Biochemist: The target is a BLUF domain-containing protein from Chromobacteriaceae: MIRLIYSSALNPAYSVQELHGLLAGYRARNQRMGINSLLLLMNKDFLQMLEGEEAAVDELYDFIQHDQHHLQLTLLSRETVDEPCFPDQPLMFVDTEELARKLGHPVHLSNIALHGELDHAERAKRFVQEFINGKWHHHLPNGQNPQVVHRH

The starting nanobody, numbered sequentially along its chain, is: DVQLVESGGGLVQPGGSLRLSCVASGFTFSGSFMGWVRQAPGKGLEWVSYITRKSFTRYADSVEGRFAISRDNAKNTLYLQMNRLKPEDTAVYYCAKEYIGPGSGSFGGFGIAGQGTQVTVSS

Computed backbone of the complex, before any changes:
């Protein structure tokens, strides 16, 4: 199976509340495709991970590039993996601001249920940690995201 | 705007076969994920099969190995080949287009627009 990791921005035409209304549909689609996923939201930016069969993951990623809810998709990693980091999770959605309010402190990596100790699992955890620390955010002024890899 | 017209249903004996068709219009068929759902008498809707733009397929456990979904993008047509039919396959079958929008929790983001086609499996 593969793990695919990318960042994007919430289209400013949509609210976070509207996004919440889509999650059940996204979860059902991912379940039908045999795909597990993490969708991490921070400051209207996303980090997303997809795990599953290569053909299914690649097709879903290609389809998502035309999804009007995401802008500035940037592929960060695509690798073959032996074990899942988030087994049995068709969509694990984490709104970091909401979670931080419930916890009473900023979100830490340990608050996000990622599994595995292999090198690829540690790389996945590092992507989450760096995103929490502010890397790959798209809220910067226009023209400051040089990693737009899906312009074809 | 979306139109889905199902056909090919009928009365068949157990062990028989049928091929359902669905002609689509009002949207870009080749860019859509499609499926079949069914409703047995007195029951809710049940998803049956799913096909992506590039023909990646999935099936409900109850029909896997017996049913085959396919699409012809040039004809805007979705198919369901049903083999080794059982009395429990008796239902109205609906062609469905994937739709993920506000309130899309019903049937995992499938939208139905047609009248369906009746399949009856009886001795």
């Amino acid at each position: 199976m593969i793990r695919l990791i990318y960042s994007s921005a919430l289209n400013p035409a949509y609210s976070v509340q509207e996004l919440h209304g889509l999650l059940a549909g996204y979860r059902a689609r991912n379940q039908r495709m045999g795909i597990n996923s993490l969708l991490l939201l921070m400051n209207k930016d996303f980090l997303q991970m997809l795990e599953g069969e290569e053909a299914a993951v690649d097709e879903l990623y290609d389809f998502i590039q035309h999804d009007q809810h995401h802008l500035q998709l940037t592929l960060l990693s695509r690798e073959t993996v032996d074990e899942p980091c988030f087994p049995d999770q068709p969509l694990m959605f984490v709104d970091t601001e909401e979670l931080a309010r419930k916890l009473g402190h900023p979100v830490h990596l340990s608050n996000i249920a990622l599994h595995g100790e292999l090198d690829h699992a540690e790389r996945a955890k590092r992507f989450v940690q760096e995103f929490i620390n502010g890397k790959w955010h798209h809220h910067l002024p226009n023209g400051q995201n040089p990693q737009v890899v899906h312009r074809h | 705007d979306v139109q889905l017209v199902e056909s090919g249903g009928g009365l068949v004996q157990p062990g028989g076969s049928l091929r359902l068709s669905c002609v689509a219009s009002g949207f870009t068929f080749s860019g859509s994920f499609m499926g079949w759902v069914r409703q047995a008498p007195g029951k809710g809707l049940e998803w049956v099969s799913y096909i992506t733009r590039k023909s990646f397929t999935r099936y409900a456990d109850s029909v896997e190995g017996r049913f085959a979904i396919s699409r012809d993008n040039a004809k805007n047509t979705l198919y369901l080949q049903m083999n080794r039919l059982k009395p429990e396959d008796t239902a109205v079958y609906y062609c469905a287009k994937e739709y993920i929008g506000p309130g899309s929790g019903s049937f995992g983001g499938f939208g139905i627009a047609g009248q369906g086609t009746q399949v009856t499996v009886s001795s």

Structural biologist: Every structure and binding outcome here is computed rather than measured.

Biochemist: The first candidate changes the binder's R to L at position 53, I to P at 100, P to L at 102 and G to N at 108. On the target, R53 forms salt bridges with E59 and D62, I100 rests against L22, G25, Y26 and R29, P102 grazes G21, and G108's backbone hydrogen-bonds to R32. What happens to engagement?

Structural biologist: It is predicted to be far weaker, with no reliable binding pose. Losing the salt bridges or I100's packing could explain that, but no substitution is isolated.

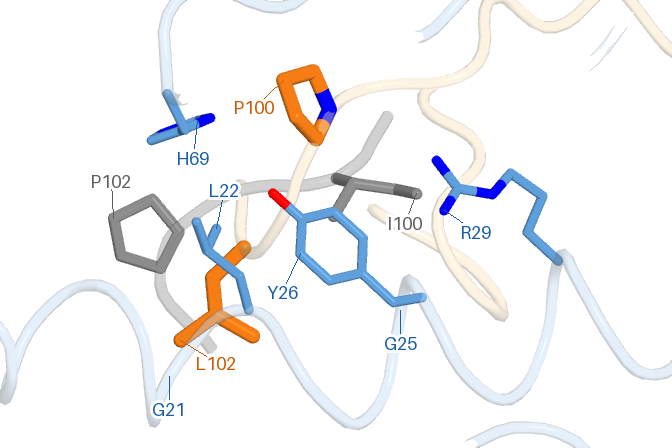
I to P at position 100 and P to L at 102 (old gray, new orange), near target G21, L22, Y26 and R29 (blue). Here and below, any dashes link polar atoms that lie close in one sampled model; a bond that most other predictions lack is treated as absent in the text.

Biochemist: Take F to D at position 107 and F to L at 110. F107 has no stable target contact, while F110 lies against target R32. Does affinity improve?

Structural biologist: Yes, predicted affinity is better, making this the current lead. L110 still meets R32, and binder E98 gains a salt bridge with target R29. Added negative charge may suit these arginines, though either substitution could be responsible.

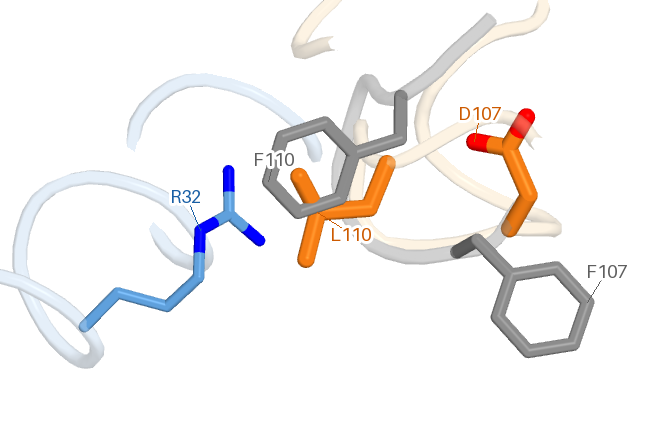
F to L at position 110 and F to D at 107, with target R32.

Biochemist: Next come Y to D at position 50 and G to L at 108. Y50 packs against target R32, which G108's backbone hydrogen-bonds. Weaker or stronger?

Structural biologist: Much weaker than the current lead in the prediction, without a dependable pose. Aspartate may be a poor replacement for a ring against arginine, or leucine may fit badly.

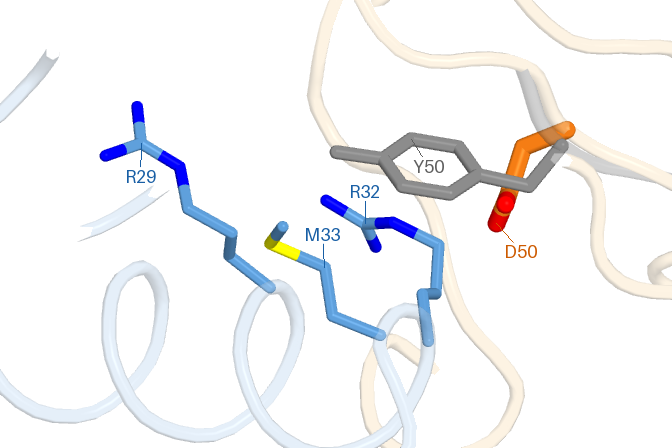
Y to D at position 50, overlaid on the earlier pose, near target R29, R32 and M33.

Biochemist: How does F to W at position 33 alter recognition? F33 touches target R29, M33 and F63.

Structural biologist: Modelled recognition worsens. W33 keeps those contacts and adds target E59 and L60, but binder R53 and K54 lose their backbone hydrogen bonds to E59. The larger ring probably displaces the neighbouring loop.

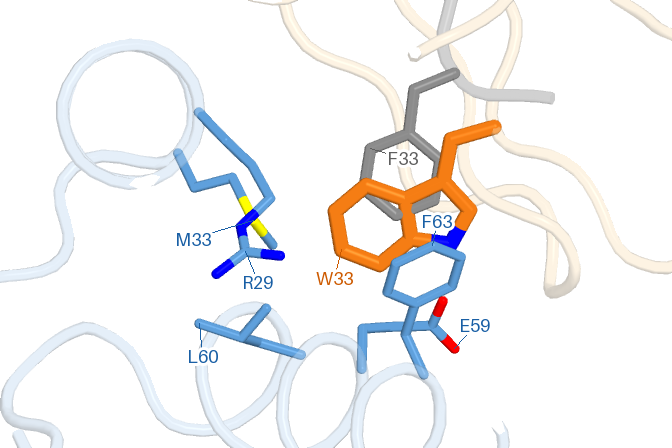
F to W at position 33, among target R29, M33, E59, L60 and F63.

Biochemist: Consider E to D at position 98, I to G at 100, S to Q at 104 and G to T at 105. On the target, E98 pairs with R29 and R32, I100 covers G25, Y26 and R29, and the other two brush G25. Will the binder engage more strongly?

Structural biologist: No, predicted engagement is far weaker, and the pose is uncertain. Plausibly the shorter acid reaches the arginines poorly, while glycine removes hydrophobic packing.

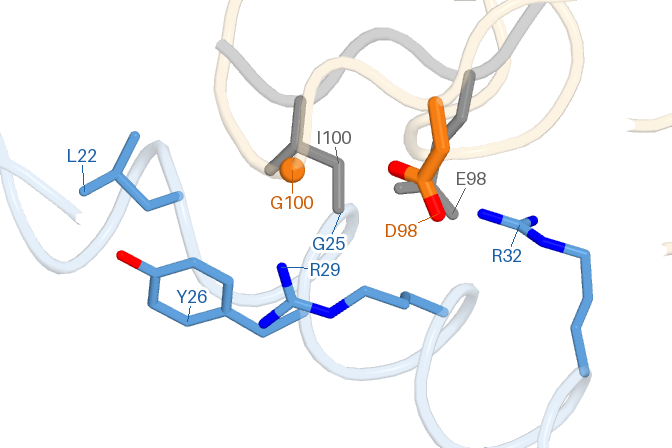
I to G at position 100 and E to D at 98, near target G25, Y26, R29 and R32.

Biochemist: What follows from Y to Q at position 50 and T to N at 52? Y50 leans on target R32, and T52 packs against and hydrogen-bonds to target E59.

Structural biologist: Much weaker engagement is expected, with no convincing pose. Both amides can hydrogen-bond, but they may lack the shapes these sites need.

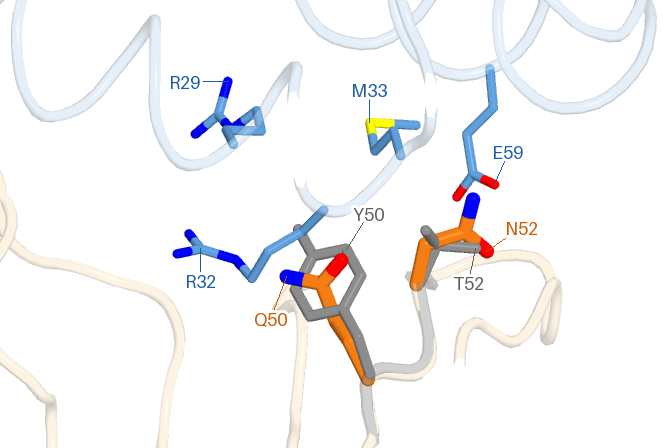
Y to Q at position 50 and T to N at 52, overlaid on the earlier pose, near target R32 and E59.

Biochemist: Does R to S at position 58 give better affinity? R58 lies against target R32 and hydrogen-bonds to the backbone of R32 and M33.

Structural biologist: Yes, computed affinity improves, and this becomes the current lead. S58 keeps the bond to R32, and binder W47 now packs against that arginine, although binder K54 loses a salt bridge with target D62. Removing a bulky positive residue beside R32 probably eases crowding or repulsion.

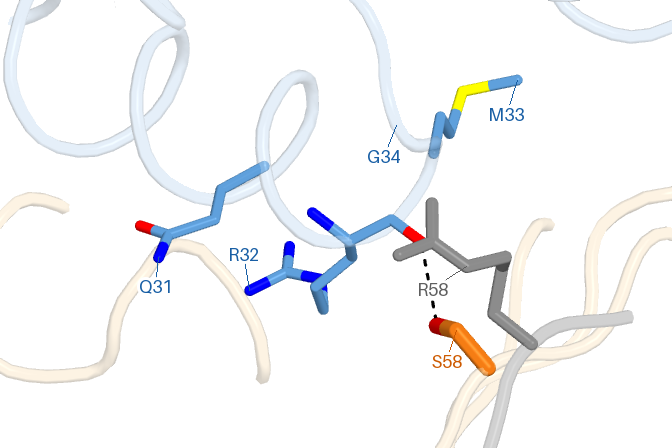
R to S at position 58, beside target R32 and M33.

Biochemist: Weaker or stronger with G to P at position 101? The glycine just skims target G21 and L22.

Structural biologist: Far weaker, by prediction. Proline presses against target L22 and Y26, but the binder shifts and its E98 loses the salt bridge with target R29. The loop may need glycine's small size or flexibility.

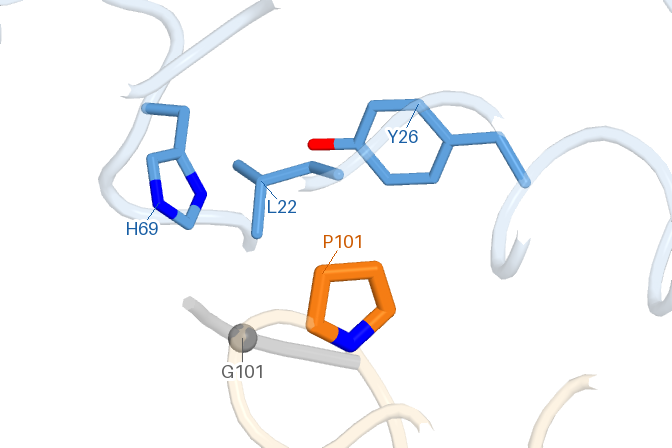
G to P at position 101, near target L22, Y26 and H69.

Biochemist: Now take K to R at position 54, F to Y at 56, and G to D at both 108 and 111. On the target, K54's backbone bonds to E59, F56 touches M33 and A56, and G108's backbone bonds to R32; G111 has no lasting contact. How does recognition change?

Structural biologist: Predicted recognition improves, so this is now the current lead. Those contacts persist, R54 adds a salt bridge with target D62, and Y56 hydrogen-bonds to target M33's backbone. Binder I100 reaches target L22, and binder D107 bonds backbone to backbone with target G25. D111 has no stable partner. The added polar bonds may help, but no single substitution can take credit.

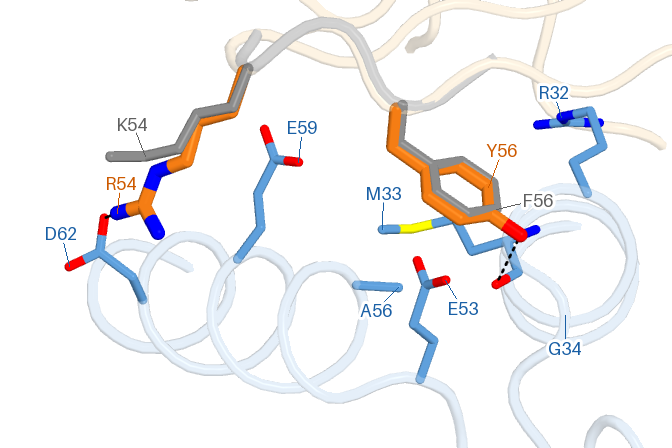
F to Y at position 56 and K to R at 54, near target M33, A56, E59 and D62.

Biochemist: Another candidate has R to T at position 54, S to R at 58, D to I at 108 and L to F at 110. R54 holds target E59 and D62; the others contact target R32. Will it engage more strongly?

Structural biologist: No, far less strongly in the model. T54 hydrogen-bonds to E59 but cannot form the D62 salt bridge. I108 and F110 retain R32. R58 bonds to target M33's backbone, while binder Y56 leaves M33 for target E53. The lost charge pair and displaced tyrosine may both matter.

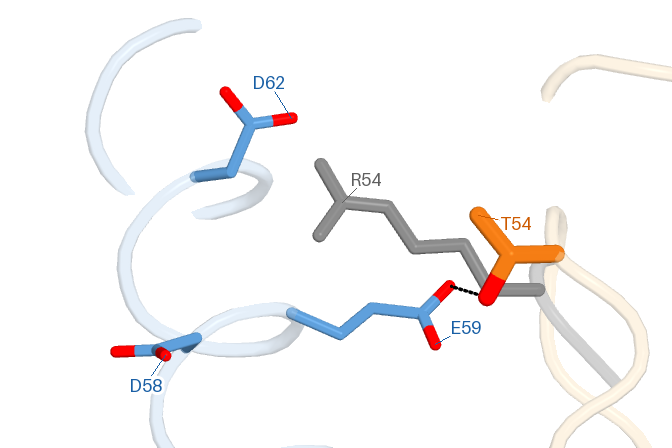
R to T at position 54, near target D58, E59 and D62.

Biochemist: What does G to W at position 101 do to engagement? G101 makes only glancing contact with target L22.

Structural biologist: Predicted engagement falls sharply, leaving no trustworthy pose. As with proline, the inference is that this spot needs something small or flexible.

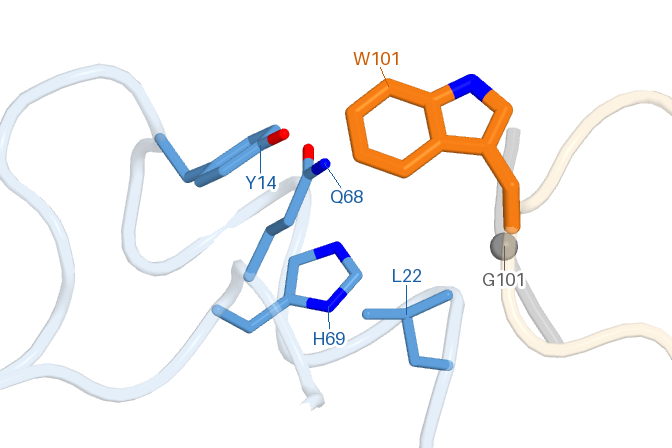
G to W at position 101, near target Y14, L22, Q68 and H69.

Biochemist: Does Y to K at position 56 improve on the current lead's affinity? Y56 sits against target M33 and A56 and hydrogen-bonds to M33's backbone.

Structural biologist: No, predicted affinity is poorer. Lysine touches both residues but loses the hydrogen bond, suggesting that a hydroxyl held on a rigid ring suits this site better.

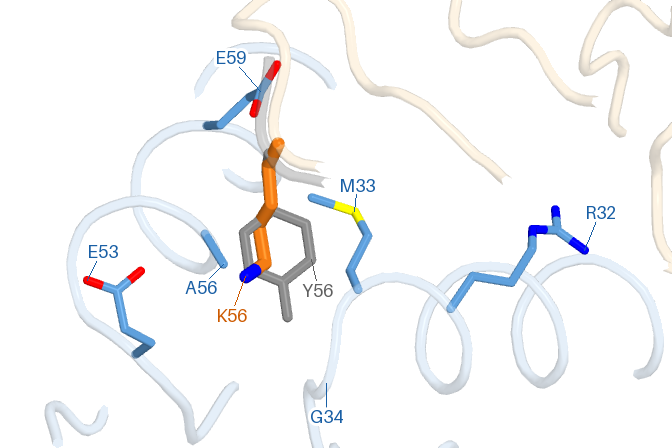
Y to K at position 56, near target M33, E53 and A56.

Biochemist: Take F to Y at position 33 and D to I at 107. F33 nestles against target M33, E59 and F63, and D107 shares a backbone hydrogen bond with target G25. Weaker or stronger?

Structural biologist: Much weaker, as computed, with no well-defined pose. Burying a hydroxyl may be costly, or isoleucine may disturb its loop; the contacts cannot settle which.

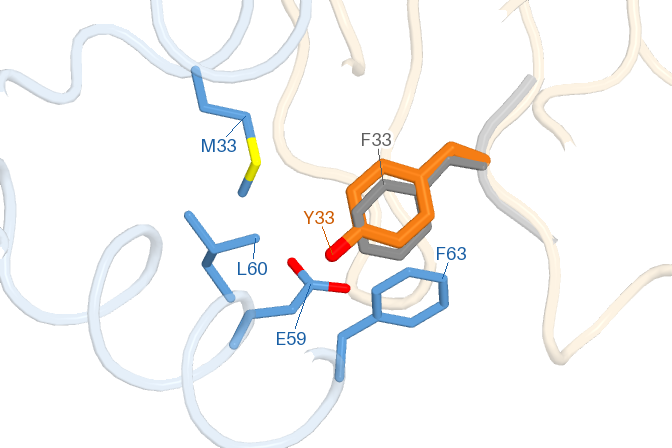
F to Y at position 33, overlaid on the earlier pose, near target M33, E59 and F63.

Biochemist: How do F to L at position 33 and Y to N at 56 alter recognition? Both rings touch target M33, with F33 also against target F63 and Y56 against target A56.

Structural biologist: Modelled recognition worsens greatly, and the binder cannot be placed reliably. The smaller side chains probably leave M33 poorly covered.

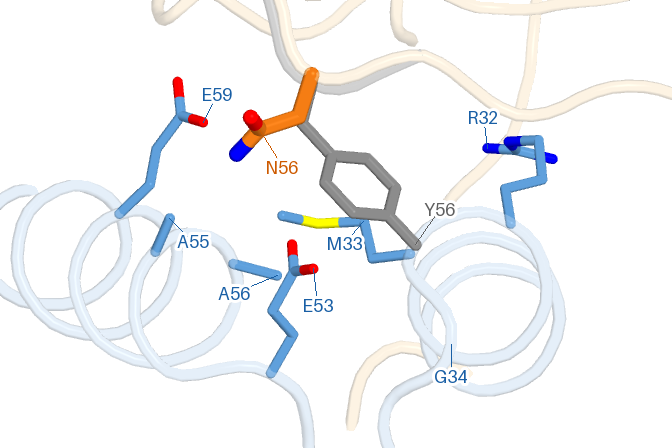
Y to N at position 56, overlaid on the earlier pose, near target M33, E53 and A56.

Biochemist: Will S to R at position 58 and D to G at 108 strengthen engagement? S58 hydrogen-bonds to target R32's backbone, and D108's backbone also bonds to R32.

Structural biologist: No, it is predicted to be far weaker. Both bonds survive, but R58 spreads onto target M33, and binder Y56 trades its hydrogen bond to M33 for one to target E53. That switch accompanies both candidates restoring R58, so arginine may crowd the tyrosine, although both also remove D108.

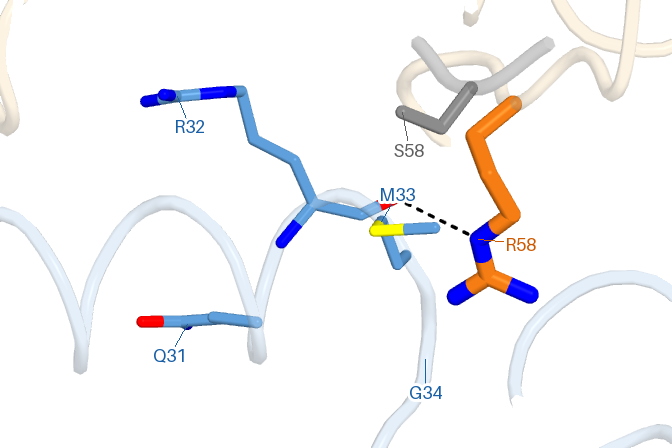
S to R at position 58, beside target R32, M33 and G34.

Biochemist: Which design comes out best overall?

Structural biologist: The current lead, carrying R54, Y56, S58, D107, D108, L110 and D111. It is predicted to bind far better than the start, with a confidently modelled interface: DVQLVESGGGLVQPGGSLRLSCVASGFTFSGSFMGWVRQAPGKGLEWVSYITRRSYTSYADSVEGRFAISRDNAKNTLYLQMNRLKPEDTAVYYCAKEYIGPGSGSDDGLDIAGQGTQVTVSS

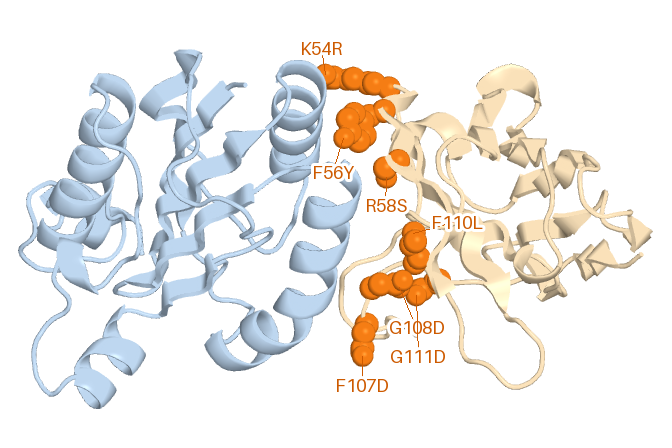
The whole complex, with the target pale blue, the binder pale orange and side chains differing from the start as orange spheres.

Biochemist: What does this target want from a binder?

Structural biologist: Around target M33, the predictions favor aromatic rings: phenylalanine at binder position 33, also reaching target F63, and a hydrogen-bonding tyrosine at 56. Facing the target's acidic E59 and D62, they favor T52's hydroxyl and positive R53 and R54. Target R32 is best surrounded by packing from binder W47, Y50 and L110, a small polar S58, acidic E98 and the backbone of 108. Hydrophobic binder I100 covers target L22 and Y26. Acids at binder positions 107, 108 and 111 accompany gains, though their individual value is unresolved.

The predictions disfavor tryptophan at binder position 33, lysine at 56, arginine at 58, and bulky or rigid replacements for G101. Extra packing appears not to pay when it disrupts existing hydrogen bonds or salt bridges.